The target is a hemerythrin-like domain-containing protein from Acinetobacter.

Target sequence: MQQLQFQLGLAQLDFQTEQQNIHFDHGLVALVQKCVRHQRFDALAIEYLIYEIEEILERLQLDYQTQRNAQSNDEMLHILAQTFFEHATLIERQSLEHGFNEMIEHTEYYQNLFGEQAIIQLSYFVFIREMMHHLNIQHIQVLAQNTSSP

Starting minibinder sequence: MYFRFFFKDFKNFSPEDREIMMEMMELIEELRKQGNREAKELALFVLFLMLDFEDEIEEEQQQ

In silico complex, binder last:
């Protein structure tokens, strides 16, 4: 069982395993600008996001067969936990898939719920769902955010 | 998930065009399952054809 930590930011993506740290100079904003045409989060936008996210995940050179547990303190992950997973701190693979299907079935509702941030937030959901499948992730731990004031 | 997209996202298409879009979506999903590079590039090509077609339909609706 391998551990994977990730941060999916607006301007950058970061992934850490025991062996390596991998950084991308582009993040969710670039993905959305490319894939979510006319600011419309629909079936074709989701397929385009899936394609581009899989290209990113292939660059990690992590094999599909290794089972992994992932973790992140991303604010957008906390928002998903609040909205879809009853504030869970551990999101199981099955629960993530069911939450994703719920979102797909009611996209207009969730776009209204998230307002101006909807496209970014829902694209984040697409990313972690694709990551779960591509990297064989069994659960995602929602880490606490540091609130320290240096 | 495929059928949910079809019922919602293509309702403004003619019946004939919806059938074509459904077949293209099925093709993308099947190609993606194969997992090889060539199949992924073909799926992307199909996706771009669908995106161009969607744009044409929307331009007609705005006139």
């Amino acid at each position: 069982m391998q551990q994977l930590q990730f941060q999916l930011g607006l301007a950058q993506l970061d992934f850490q395993t025991e062996q390596q740290n991998i950084h991308f100079d582009h993040g969710l904003v670039a993905l959305v600008q490319k894939c979510v045409r006319h600011q419309r989060f629909d079936a074709l936008a989701i397929e385009y996001l899936i394609y581009e996210i899989e290209e990113i995940l292939e660059r990690l050179q992590l094999d599909y067969q290794t089972q992994r547990n992932a973790q992140s303190n991303d604010e957008m992950l906390h928002i998903l936990a609040q909205t879809f997973f009853e504030h869970a701190t551990l999101i199981e693979r099955q629960s993530l898939e069911h939450g994703f299907n719920e979102m797909i079935e009611h996209t207009e509702y969730y776009q209204n719920l998230f307002g101006e941030q909807a496209i970014i937030q829902l694209s984040y959901f697409v990313f972690i769902r694709e990551m779960m499948h591509h990297l064989n992730i069994q659960h995602i731990q929602v880490l606490a955010q540091n609130t320290s004031s240096p | 998930m495929y059928f949910r997209f079809f019922f919602k996202d293509f309702k403004n298409f003619s019946p004939e065009d919806r059938e074509i879009m459904m077949e293209m979506m099925e093709l993308i999903e099947e190609l993606r399952k194969q997992g090889n590079r060539e199949a992924k590039e073909l799926a992307l090509f199909v996706l771009f054809l669908m995106l161009d077609f969607e744009d044409e339909i929307e331009e007609e609706q705005q006139q």

All complex structures and effects on binding described here are computed, not measured.

## Design 1: L47E and L51F

L47E and L51F, in the binder's third helix, give a far poorer predicted binder. Both leucines originally rest against target Leu44 and Tyr48, and the variant cannot be placed reliably. A charge on this nonpolar patch near target Glu47 may be costly, as may a bulkier ring. The starting design remains the running best.

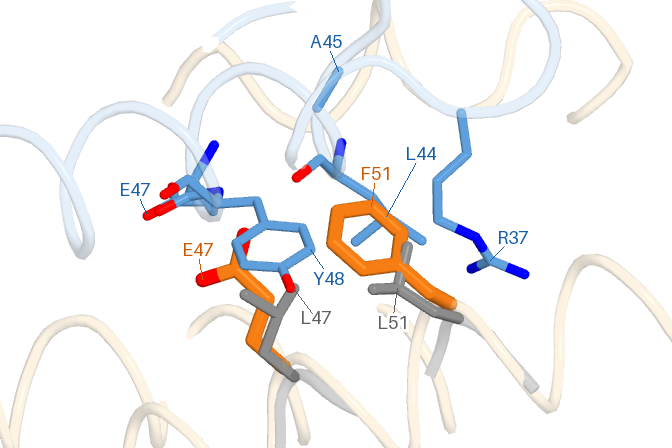
L47E and L51F are overlaid on the earlier pose, with old side chains gray, new ones orange, and target Arg37, Leu44, Glu47 and Tyr48 blue. These views use one predicted model apiece and draw its polar contacts as dashes; the text goes by what most predictions agree on, which may be fewer bonds.

## Design 2: F5M and R32W

Together, F5M and R32W are predicted to diminish binding greatly and are discarded. Binder Phe5, in the first helix, contacts target Ile104, while binder Arg32, in the second, forms a salt bridge with target Glu47. Tryptophan cannot supply that charge, but with no dependable model of the variant complex, the cause is uncertain.

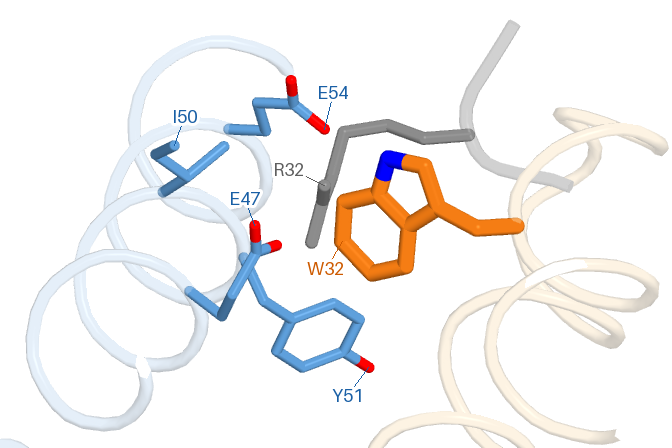
R32W is shown with target Glu47, Ile50, Tyr51 and Glu54.

## Design 3: L44H and F48Q

With L44H and F48Q in the third helix, the design is a better predicted binder and becomes the running best. Binder Leu44 touches only target Tyr51, whereas histidine lies against both Tyr48 and Tyr51. Binder Gln48 gives up the phenylalanine's contact with target Tyr48. A flat, polar ring may suit the two tyrosines, though either mutation could account for the gain.

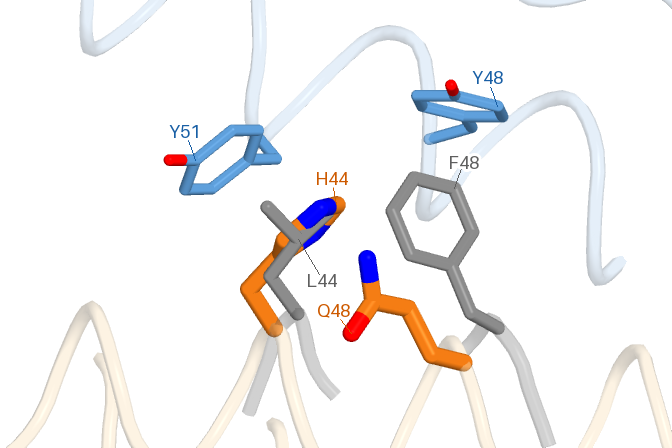
L44H and F48Q appear beside target Tyr48 and Tyr51.

## Design 4: D9E and M25R

D9E and M25R leave predicted binding about the same, and neither is kept. In the second helix, binder Arg25 adds a salt bridge to target Glu47. In the first, binder Glu9 retains the hydrogen bond to the backbone of target Ala43 but approaches the negative Asp42 beside it. Attraction and repulsion may cancel.

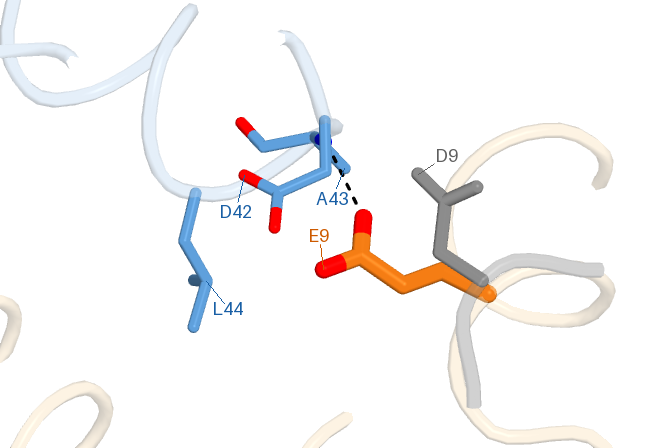
D9E is shown with target Asp42, Ala43 and Leu44.

## Design 5: Y2F and F5L

Near the binder's N-terminus, Y2F and F5L make little difference to predicted binding, so the running best stands. Binder Phe2, in a loop, extends the tyrosine's contact with target Ile104 to Ile50 and Phe100, without evident benefit. Binder Leu5 meets target Ile104 and Glu105 as phenylalanine does. This surface seems to tolerate these conservative exchanges.

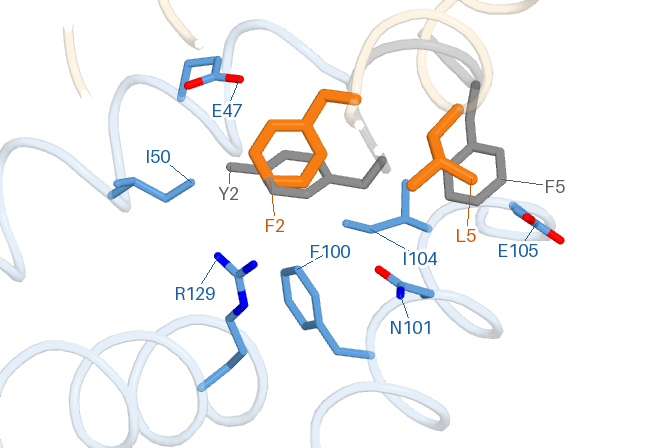
Y2F and F5L appear with target Ile50, Phe100, Ile104 and Glu105.

## Design 6: Y2D and D55G

The design carrying Y2D and D55G is a poorer predicted binder and is set aside. Binder Asp2 loses the ring's contact with target Ile104, as might be expected of a small charged group, and binder Phe5 also leaves that residue. In the third helix, binder Gly55 forfeits a salt bridge to target Arg37 and may loosen the helix.

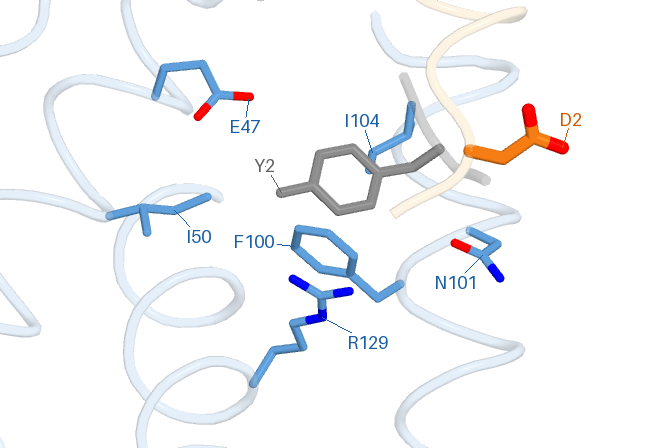
Y2D is shown with target Ile50, Phe100, Ile104 and Arg129.

## Design 7: D9R and L47W

D9R with L47W is predicted to diminish binding sharply, and both are dropped. In the running best, binder Asp9 hydrogen-bonds to the backbone of target Ala43, and binder Leu47 nestles among target Leu44, Glu47 and Tyr48. No convincing arrangement emerges for the variant. Arginine may be unable to replace that bond, or tryptophan may be too large.

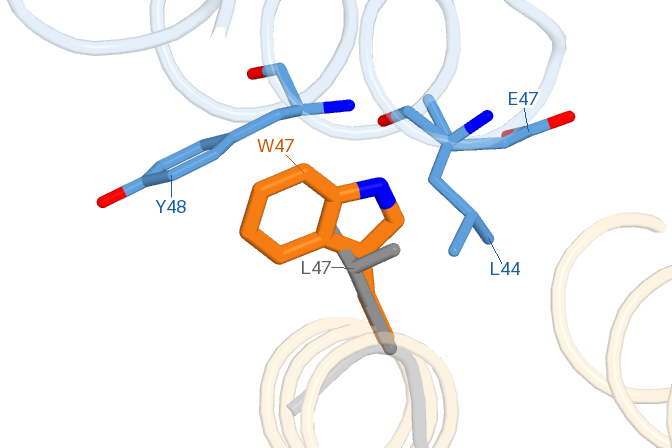
L47W is overlaid on the earlier pose beside target Leu44, Glu47 and Tyr48.

## Design 8: D9Q and Q61M

D9Q and Q61M are predicted to boost binding, and both enter the running best. Binder Gln9 keeps the hydrogen bond to the backbone of target Ala43 and adds bonds to target Asp42 and the Leu44 backbone. Unlike the glutamate tried earlier, a neutral amide can both donate and accept hydrogen bonds without repelling Asp42. Binder Gln48 also gains a bond to target Tyr48. Met61, near the binder's C-terminus, makes no lasting contact, so Gln9 is the likelier contributor, although it is not tested alone.

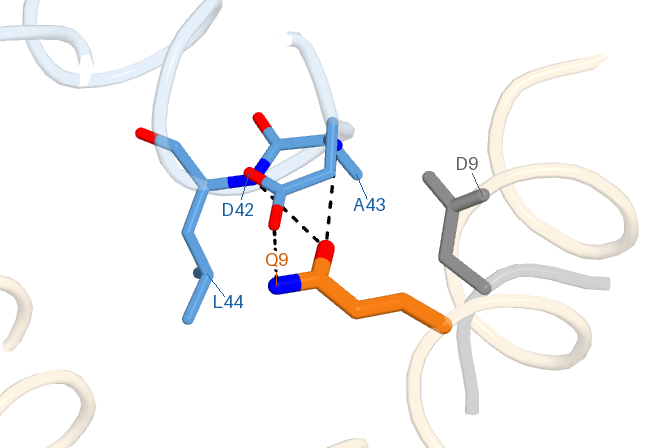
D9Q appears with target Asp42, Ala43 and Leu44.

## Design 9: R32K and L51S

Introducing R32K and L51S yields a better predicted binder, the new running best. Binder Lys32 preserves the salt bridge to target Glu47. Binder Ser51 loses the leucine's contact with target Leu44 and a backbone hydrogen bond with target Arg37, but bonds to target Tyr48 in place of binder Gln48. Binder Glu54 now pairs with target Arg37. A small hydroxyl side chain may suit this partly polar site, though its effect cannot be separated from that of lysine.

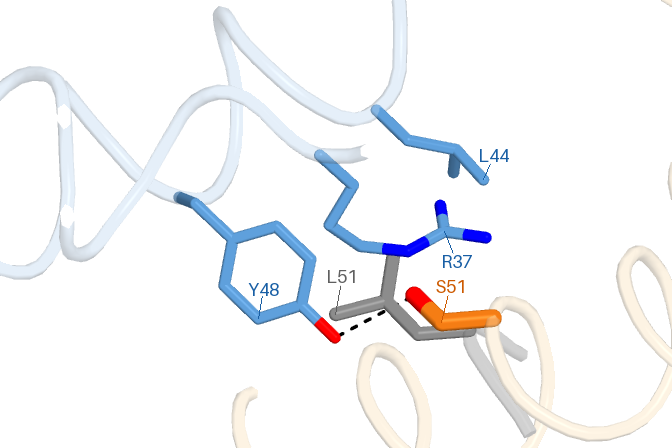
L51S is shown with target Arg37, Leu44 and Tyr48.

## Design 10: Y2I and D55Q

Y2I and D55Q make a far poorer predicted binder and are not retained. In the running best, binder Tyr2 lies against target Phe100 and Ile104 and hydrogen-bonds to Arg129; isoleucine merely grazes target Ala43 and Glu47. Binder Asp55 forms a salt bridge with target Arg37 and a hydrogen bond with His38, and neutral glutamine keeps neither. Weakening two separate anchors probably explains the large loss.

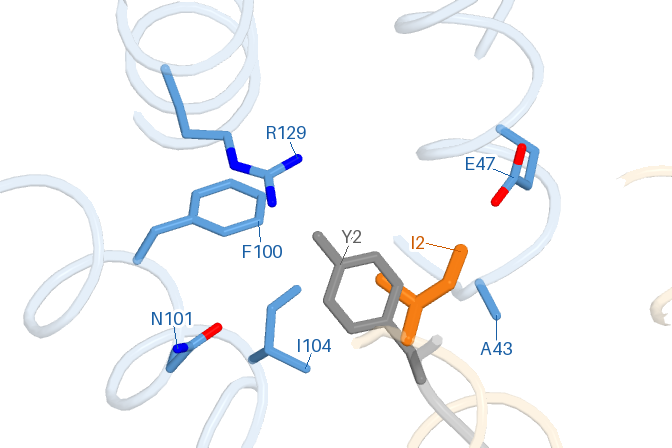
Y2I appears with target Ala43, Glu47, Phe100, Ile104 and Arg129.

## Design 11: F6Q and Q48T

F6Q and Q48T are predicted to diminish binding, leaving the running best unchanged. Binder Phe6 covers target Ala43, a contact glutamine lacks, and nearby binder Gln9 loses its bond to the backbone of target Leu44. Binder position 48 only brushes target Tyr48 before and after, which points to lost first-helix packing as the likelier cause.

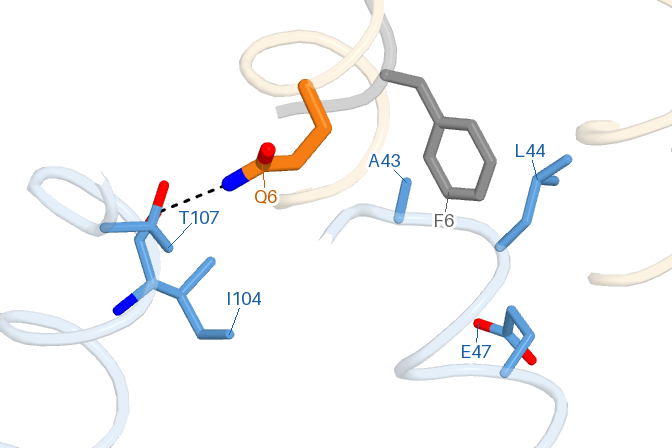
F6Q is shown with target Ala43, Leu44, Ile104 and Thr107.

## Design 12: K40H and H44K

Swapping two third-helix residues through K40H and H44K gives a much poorer predicted binder, which is discarded. Binder Lys40 forms salt bridges with target Glu54, Glu55 and Glu58; the shorter, mostly neutral histidine replaces these with a hydrogen bond to Glu55. Binder Lys44 keeps contact with target Tyr51 but loses Tyr48. The placement of charge and ring appears to matter, since composition is unchanged.

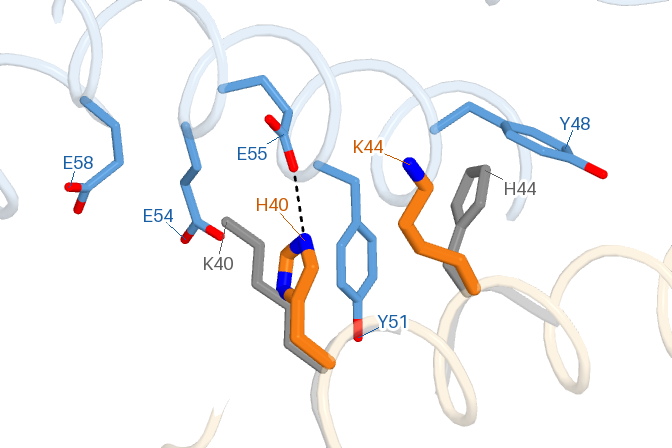
K40H and H44K appear with target Tyr48, Tyr51, Glu54, Glu55 and Glu58.

## Design 13: F5K and E41D

The pair F5K and E41D is predicted to diminish binding and is not carried forward. Binder Phe5 sits on a largely nonpolar surface that includes target Ala43, Ile46, Ile104 and Thr107, whereas lysine contacts only Glu105. Binder Tyr2 and Arg4 lose their polar links to target Arg129 and Glu105, respectively. Binder Asp41 still hydrogen-bonds to target Tyr51, though with less packing, so lysine seems the more disruptive change.

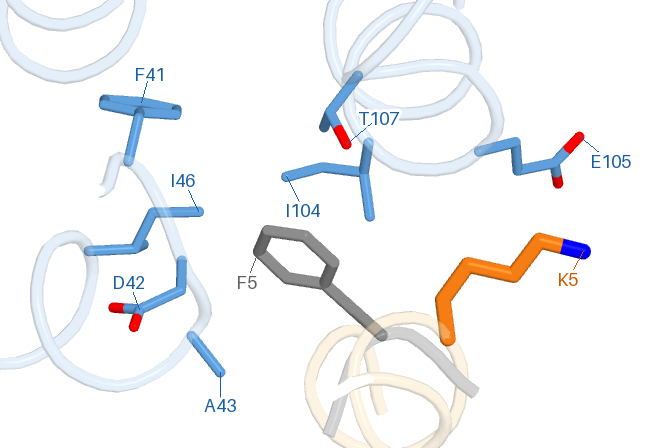
F5K is shown with target Ala43, Ile46, Ile104, Glu105 and Thr107.

## Design 14: M25P and D55E

With M25P and D55E, the design is a far poorer predicted binder and is dropped. Binder Met25 normally touches target Glu47, and binder Asp55 engages target Arg37 and His38, but the variant has no trustworthy bound model. Proline may distort the second helix, and glutamate may be too long despite keeping the charge.

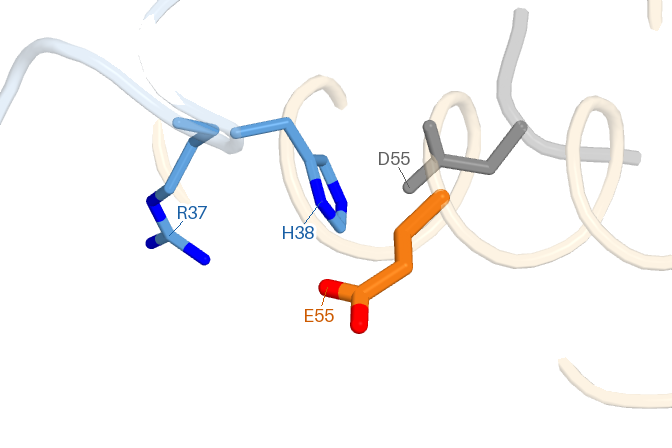
D55E appears beside target Arg37 and His38.

## Design 15: K40L and S51F

K40L and S51F are predicted to diminish binding severely, so the running best stands. Leucine cannot form binder Lys40's salt bridges to the target glutamates, nor phenylalanine binder Ser51's hydrogen bond to target Tyr48. As in Design 1, a Phe51 variant cannot be positioned with confidence. This suggests crowding, but a second mutation clouds both cases.

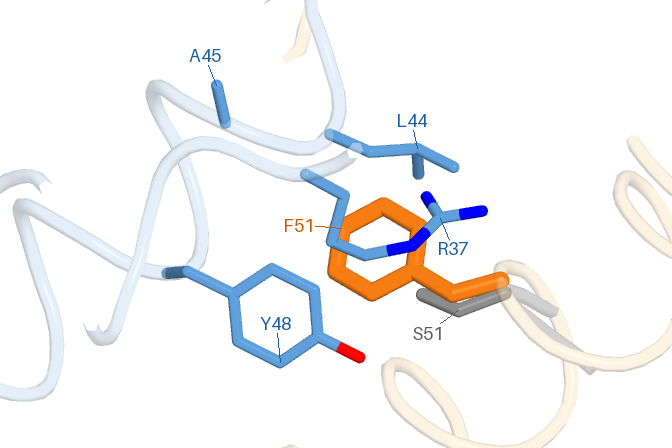
S51F is overlaid on the earlier pose near target Arg37, Leu44 and Tyr48.

## Design 16: F5L and V46I

Combining F5L and V46I produces a better predicted binder, and both are kept. Binder Leu5 retains contact with target Ala43 and Thr107 but gives up Asp42, Ile46 and Ile104. Binder position 46, in the third helix, has no persistent target contact with either side chain. The contacts do not explain the gain. Because F5L makes no clear difference alongside Y2F in Design 5, the benefit may depend on Ile46 or the surrounding sequence.

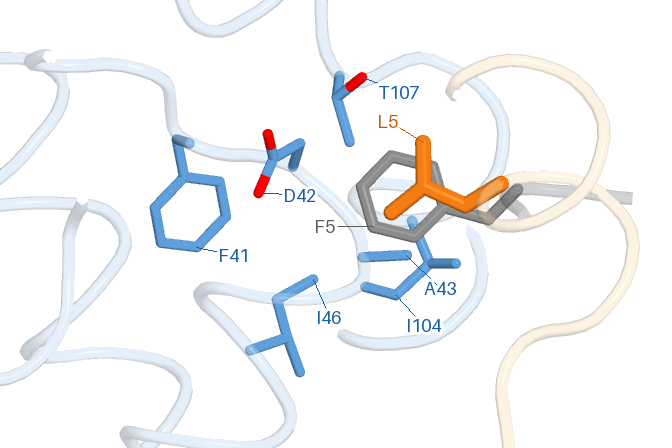
F5L is shown with target Asp42, Ala43, Ile46, Ile104 and Thr107.

## What the predictions favor

Design 16 is the best overall and a far better predicted binder than the start, with a confidently modelled interface. It carries F5L, D9Q, R32K, L44H, V46I, F48Q, L51S and Q61M.

Final sequence: MYFRLFFKQFKNFSPEDREIMMEMMELIEELKKQGNREAKELAHFILQLMSDFEDEIEEEMQQ

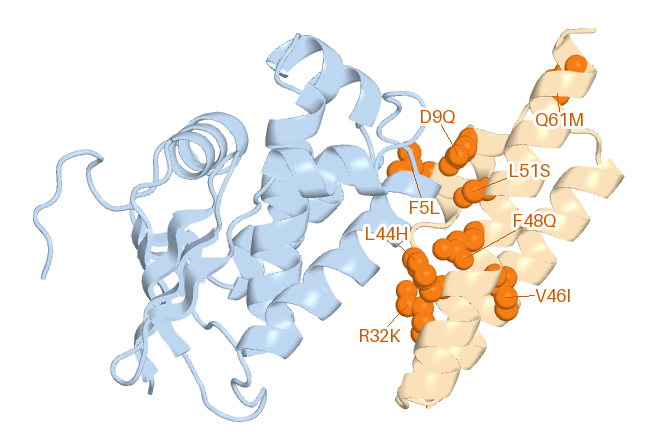
The final complex shows the target in pale blue and the binder in pale orange, with side chains that differ from the start as orange spheres.

Since mutations come in pairs, preferences at single positions are inferences. Near the binder's N-terminus, the predictions favor an aromatic ring at 2 against target Phe100 and Ile104, hydrophobic residues at 5 and 6 over target Ala43, and a neutral amide at 9 bonding to target Asp42 and the adjacent backbone.

Around target Tyr48 and Tyr51, they favor histidine at binder position 44, leucine at 47 and a small hydroxyl side chain at 51. Complementary charges flank this patch: positive binder residues at 32 for target Glu47 and at 37 and 40 for target Glu55 and Glu58, and acidic binder residues at 54, 55 and 58 for the target loop bearing Arg37, His38 and Arg40.

The changes to avoid are those that accompany poorer predicted binding: charged or polar replacements at binder positions 2, 5, 6 and 47, large rings at 32, 47 or 51, loss of Lys40 or Asp55, and proline or glycine within a helix.